# Reading a minibinder's interface with an LprI domain protein

A tyrosine lies on a helix of the target, the lysozyme inhibitor LprI N-terminal domain-containing protein of Aureimonas ureilytica. It shares the binding site with small alanines, acidic side chains, a tryptophan and a lysine.

Target sequence: MEEPICSALGRIKVVCRLADDIEVRQDEANGEAVRLPADELDPFLFMIEEARRAVSALSELYQSTWAAEAASEVNALEQARAAKLTGDLEHEELRALICQHRAAAIAYDAAAANAGELDAPPEAAELLDIKAVQWKEASAALLSWRPSTCAGNADRIRYLFHDENGIWKDCRPTEDELTMLFASMAEVGHGG

Starting minibinder: SRTRKQAIQKYFLVFLRRKAAPGNPFLAGVDLSSADEFDFDAFYDLPEGNRLYQAFQDFLYSR

The predicted pose of the binder on its target:
Amino acid sequence: MEEPICSALGRIKVVCRLADDIEVRQDEANGEAVRLPADELDPFLFMIEEARRAVSALSELYQSTWAAEAASEVNALEQARAAKLTGDLEHEELRALICQHRAAAIAYDAAAANAGELDAPPEAAELLDIKAVQWKEASAALLSWRPSTCAGNADRIRYLFHDENGIWKDCRPTEDELTMLFASMAEVGHGG
Amino acid sequence: SRTRKQAIQKYFLVFLRRKAAPGNPFLAGVDLSSADEFDFDAFYDLPEGNRLYQAFQDFLYSR
Repeated sequence: MEEPICSALGRIKVVCRLADDIEVRQDEANGEAVRLPADELDPFLFMIEEARRAVSALSELYQSTWAAEAASEVNALEQARAAKLTGDLEHEELRALICQHRAAAIAYDAAAANAGELDAPPEAAELLDIKAVQWKEASAALLSWRPSTCAGNADRIRYLFHDENGIWKDCRPTEDELTMLFASMAEVGHGG
Repeated sequence: SRTRKQAIQKYFLVFLRRKAAPGNPFLAGVDLSSADEFDFDAFYDLPEGNRLYQAFQDFLYSR
């Protein structure tokens, strides 16, 4: 049950964030039409289709499991205990990934500022190359991280879009990045 | 402030100066000296500018 809910919720949150970006672009264009080229439109349409399918699957699952939910009060405490432990471990994993990504993002930004100076030495560009690889690796680790719970996945998505150092705070997601993120969500809540 | 977008833009200029501009006639007349004064959107709209940006993306992902 939680697996389909967490997946649908995660996909919907990404769709909402992308839709918000379109509204910001319309405001910046003073309400005039914003043209979306195919390489921006296709990822957006892919996301909408995936979210719709996830919600449909959730609706069918909810209807089929409605009566079964009342069946197991005996296991409620055991499930709550397991859920808390899973949540605590997941929080620690995500916190470490975020800390690593934040540090890499700050180092990358600083290296880009230094190497961007016209008279910067060749060593500044070499350092920037190194920091870019480190930032890309930290970003991929965060995007490919497999959350165990809806809450953990929601916390990751909030960091990606809203944190000062989030990957997508001021950059549009690429199709490859979205594919990686969605692949990481396929098993959310699995194995509870 | 748009710090991460600015970092990518600065890196693109570093890429252009070091990897693309040597021997490229399109860039011979282009001022690559300041990210703050470079019109990235206008550059991306030119066919050769767009091609160079794709080369930058390939450079980033091939690493």

All structures and outcomes here are computed, and none has been confirmed by experiment. The binder has 63 residues, so every residue numbered above 100 is the target's. Each variant is made from, and compared with, the best design so far, called the incumbent.

## F59Y

Q: Binder F59, in helix 3, grazes target D129. What is the direction of any change in binding with F59Y?

A: No change is predicted, so the start remains the incumbent. The new hydroxyl hydrogen-bonds to D129, while R4 loses its bond to the N165 backbone, possibly offsetting the gain.

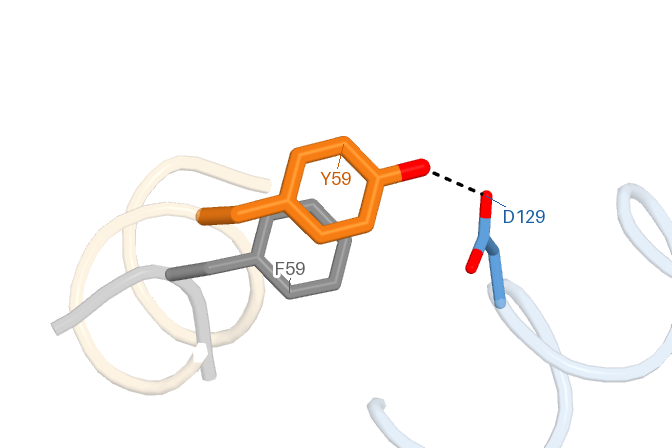
F59Y beside target D129, with the old side chain gray, the new one orange and the target blue. Throughout, dashed lines are the polar contacts of just the one model drawn; the text counts only contacts that most of the models share.

## V14W

Q: V14, in helix 1, rests against target A115. Which way does V14W push binding?

A: Sharply downward, by prediction. No reliable pose emerges, perhaps because tryptophan is too bulky for this spot. Valine stays.

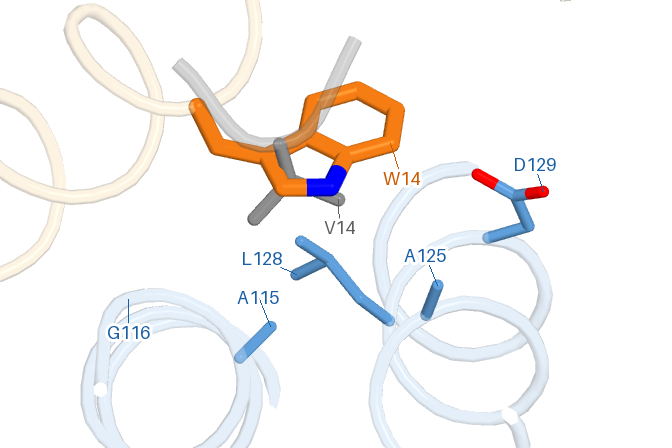
V14W with target A115, A125 and L128.

## A7D

Q: A7, in helix 1, packs against target Y108 and D109. Is binding gained or reduced with A7D?

A: Predicted binding is greatly reduced, and the binder cannot be placed with confidence. Aspartate probably crowds Y108 and repels D109. Alanine stays.

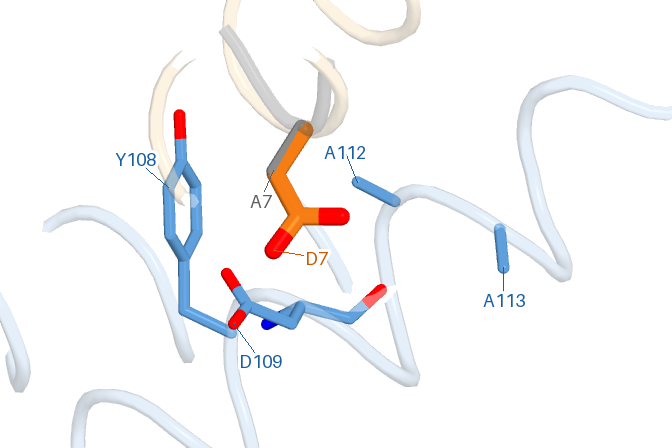
A7D laid onto the incumbent's pose, near target Y108 and D109.

## K10T

Q: K10, in helix 1, contacts target A112. What does K10T do to binding?

A: It enhances predicted binding, and this variant becomes the incumbent. Threonine still touches A112, while T3 leaves D109. The contacts do not explain the gain, though a compact side chain may suit this alanine-rich surface.

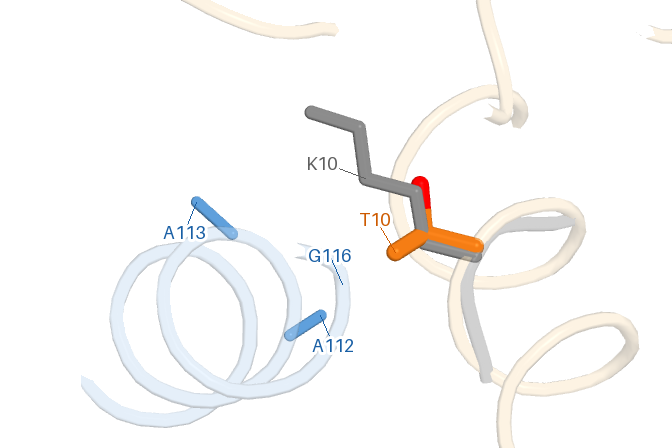
K10T with target A112, A113 and G116.

## K5R and I8V

Q: In helix 1, K5 brushes target D170 and C171, and I8 meets W135. Suppose K5R and I8V are present. Is the binder poorer?

A: No, it is modelled as about equally good, and neither edit is kept. V8 still reaches W135. R5 lies against D170, but also near the like charge of R172.

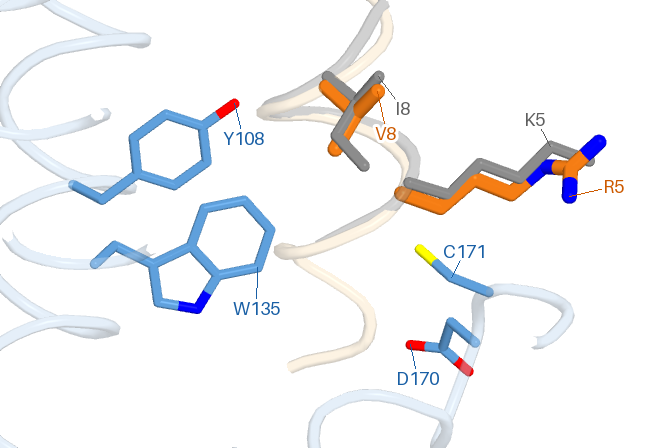
K5R and I8V with target Y108, W135, D170 and C171.

## R2M and F59H

Q: Loop residue R2 touches target A113, and F59 skims D129. Do R2M and F59H damage the interface?

A: No, binding is expected to hold, and the incumbent stands. M2 spreads over A112 and A113, while H59 hardly reaches D129.

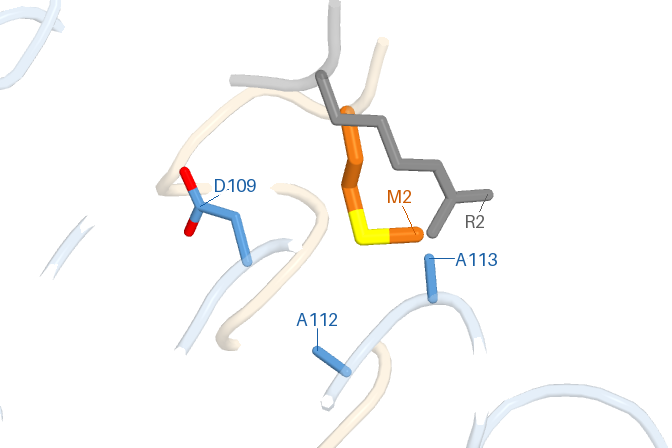
R2M with target D109, A112 and A113.

## R18M

Q: R18, in helix 1, currently contacts target A125 and forms a salt bridge with D129. Which way, if any, does binding move with R18M?

A: Downward: predicted binding deteriorates severely, with no dependable pose. Methionine cannot form the salt bridge, which may matter in this incumbent. Arginine stays.

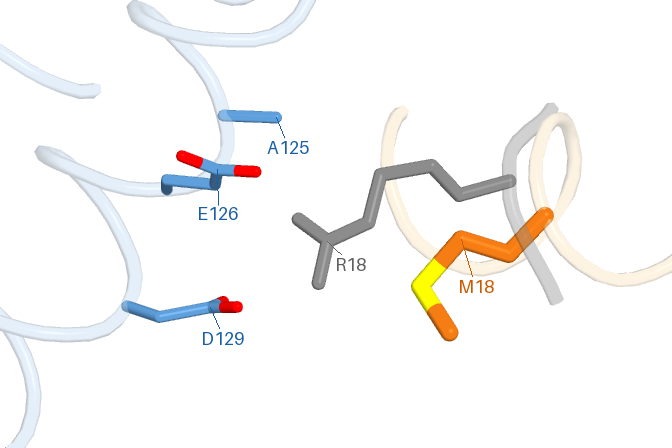
R18M laid onto the incumbent's pose, near target A125, E126 and D129.

## Y11H

Q: Y11, in helix 1, sits against target Y108, L128 and A132 and hydrogen-bonds to D129. Where does Y11H push binding?

A: Strongly upward in the prediction, giving a new incumbent. Histidine hydrogen-bonds to Y108 as well as D129 and still packs against Y108 and L128. Its smaller ring, with nitrogens that can donate and accept, probably bridges these partners better. Among other shifts, R4 gains a bond to N165 and R18 loses its salt bridge.

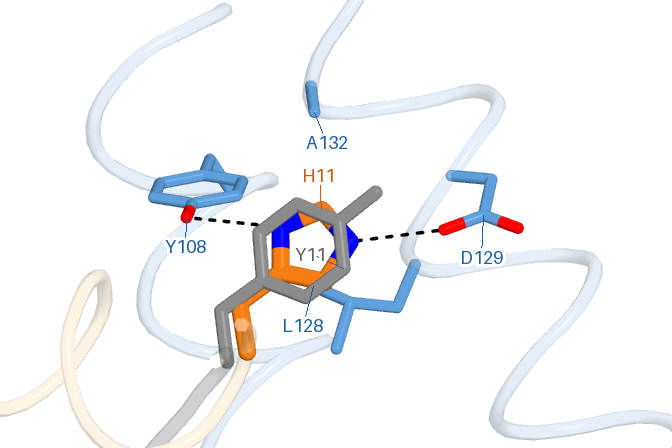
Y11H with target Y108, L128, D129 and A132.

## H11S and Y61W

Q: H11 links target Y108 and D129, while Y61, in helix 3, leans on K136. Is binding gained or reduced with H11S and Y61W?

A: Computed binding is reduced, and both edits are dropped. Serine bonds to Y108 but loses D129 and L128. W61 contacts K136 and E177 and makes a backbone hydrogen bond to K136. The broken link is a plausible cause, but the edits are not separated.

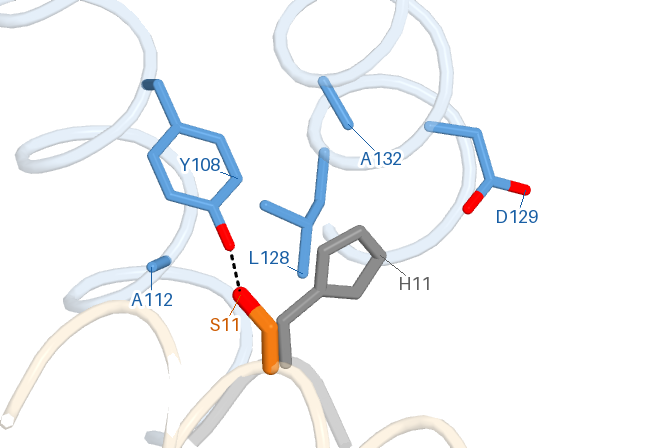
H11S with target Y108, L128 and D129.

## R2W

Q: R2 now only brushes target A113. What does R2W do to binding?

A: It leaves predicted binding about unchanged and is not kept. Tryptophan covers A112 and A113, as methionine does, suggesting that extra packing from this loop adds little.

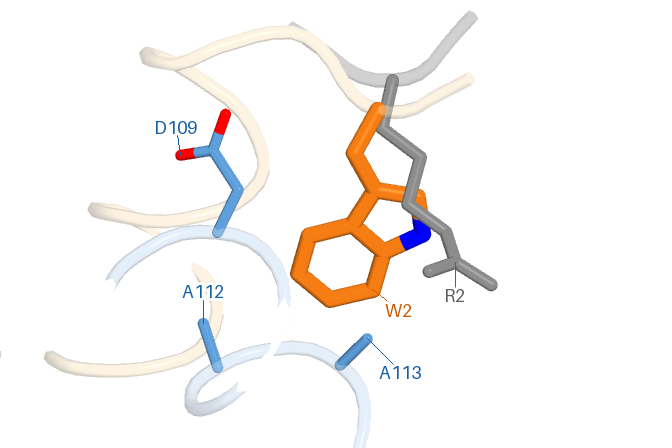
R2W with target D109, A112 and A113.

## I8V

Q: I8 nestles against target Y108 and W135. Suppose I8V comes alone. Is the binder poorer?

A: No, it is predicted to be about as good. Valine reaches the same rings, so isoleucine's extra carbon seems dispensable. The incumbent keeps I8.

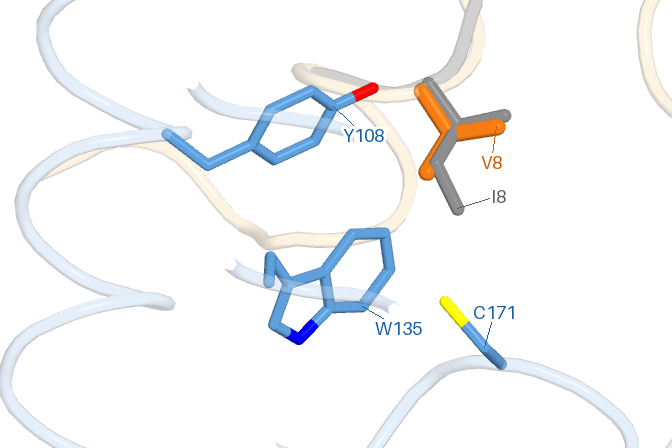
I8V with target Y108, W135 and C171.

## R18N

Q: R18 now lies along target P122 and A125. Does R18N damage the interface?

A: No, modelled binding holds, although asparagine scarcely touches A125. With the D129 salt bridge already absent, there is probably little left to lose here. The incumbent is unchanged.

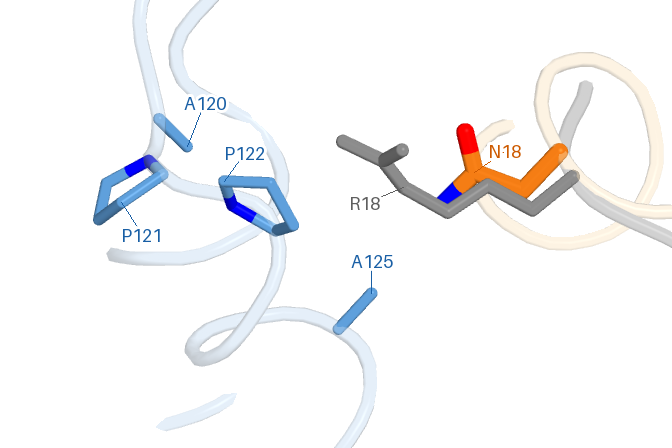
R18N with target P122 and A125.

## F59Y and Y61D

Q: F59 rests on target D129, and Y61 on K136. In which direction do F59Y and Y61D change binding, if at all?

A: Upward: predicted binding improves, and both edits enter the incumbent. Y59 hydrogen-bonds to D129, D61 forms a salt bridge with K136, and R63 gains one with E126. F59Y alone is neutral in the starting design, which points toward the aspartate–lysine pairing, but no variant isolates Y61D.

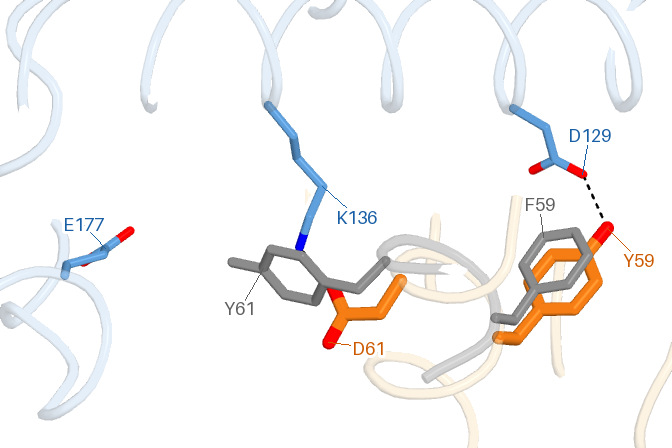
F59Y and Y61D with target D129, K136 and E177.

## H11F

Q: H11 hydrogen-bonds to target Y108 and D129 and touches L128. Which way does H11F push binding?

A: Steeply downward, as computed, so histidine stays. Phenylalanine packs against Y108, L128, D129 and A132, but its ring cannot supply those hydrogen bonds, and R63 loses its bridge to E126. Nonpolar contact apparently cannot replace polar bonding here.

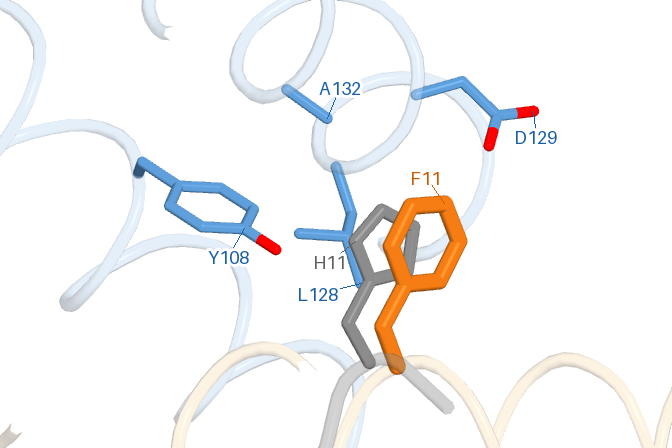
H11F with target Y108, L128, D129 and A132.

## R18K

Q: R18 still contacts target P122 and A125. Is binding gained or reduced with R18K?

A: Neither: the prediction is about level, and arginine stays. Lysine only grazes A125, again suggesting that this packing contributes little.

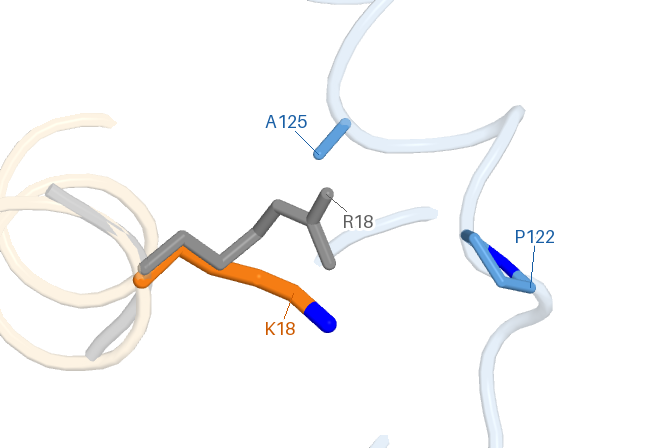
R18K with target P122 and A125.

## H11T

Q: H11 spans target Y108 and D129, next to L128. What does H11T do to binding?

A: It impairs predicted binding and is set aside. Threonine keeps the Y108 bond and the L128 contact but seems too short to reach D129. R18 regains its salt bridge with D129, apparently without making up the loss.

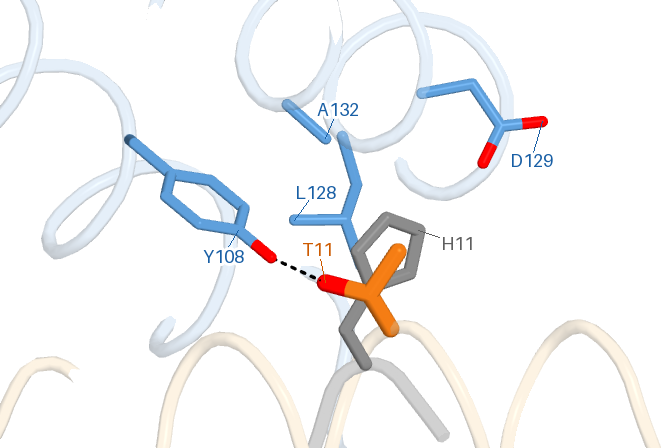
H11T with target Y108, L128, D129 and A132.

## H11F and R18F

Q: H11 bonds to target Y108 and D129, and R18 meets P122 and A125. Suppose H11F and R18F come together. Is the binder poorer?

A: Yes, it is predicted to be far poorer, with no trustworthy pose, and neither edit is kept. H11F alone causes a large drop, so the part played by R18F is unknown.

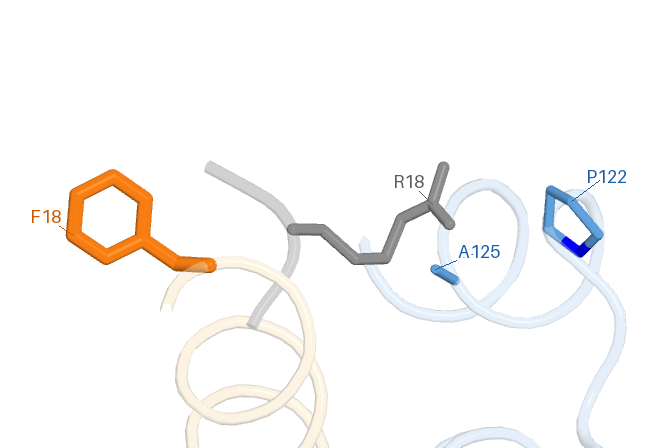
R18F laid onto the incumbent's pose, near target P122 and A125.

## T10F

Q: T10 sits against target A112. Does T10F damage the interface?

A: Yes, binding is expected to suffer, so threonine stays. Phenylalanine reaches A113 as well as A112, so the contacts offer no clear cause. Like lysine, it may be larger than this surface comfortably accepts.

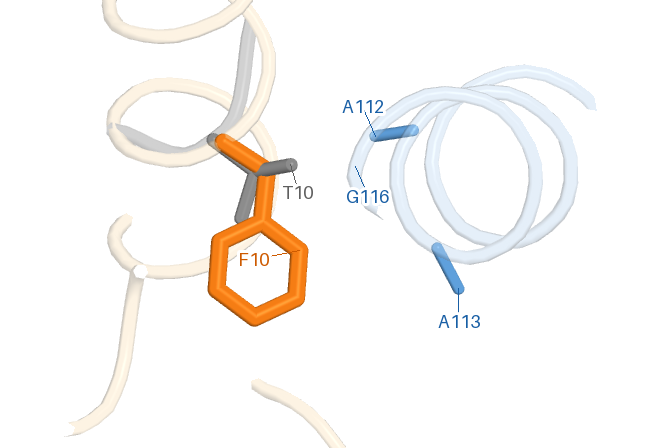
T10F with target A112, A113 and G116.

## K10T, Y11H, F59Y and Y61D together

The last incumbent carries these edits and is the best design overall. Its interface is confidently modelled, and its predicted binding is far better than that of the start.

Final sequence: SRTRKQAIQTHFLVFLRRKAAPGNPFLAGVDLSSADEFDFDAFYDLPEGNRLYQAFQDYLDSR

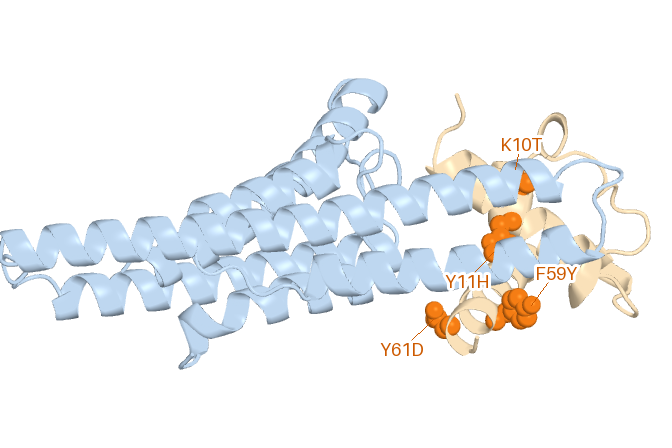
The final complex, with the target pale blue, the binder pale orange and the side chains changed by K10T, Y11H, F59Y and Y61D as orange spheres.

## What this target wants

The predictions favor a binder helix laid across target Y108, with histidine at position 11 linking Y108 to D129. Tyrosine, threonine and phenylalanine all fare worse there. Nearby, they favor compact side chains: alanine at 7, threonine at 10 and valine at 14, with isoleucine or valine at 8 against Y108 and W135. R4 forms a salt bridge with D109 and contacts W135, N165 and D170, though no variant tests it.

At the binder's other end, the predictions favor Y59 and D61 as a pair, offering a hydroxyl to D129 and a negative charge to K136, while R63 pairs with E126 and D129. Positions 2 and 5 tolerate the edits tried. Position 18 accepts asparagine or lysine once H11 is present, but replacing its arginine looks risky while it holds a salt bridge to D129.

The edits to avoid, by prediction, are aspartate at 7, large aromatic rings at 10 or 14, and replacements at 11 that give up histidine's hydrogen bonds.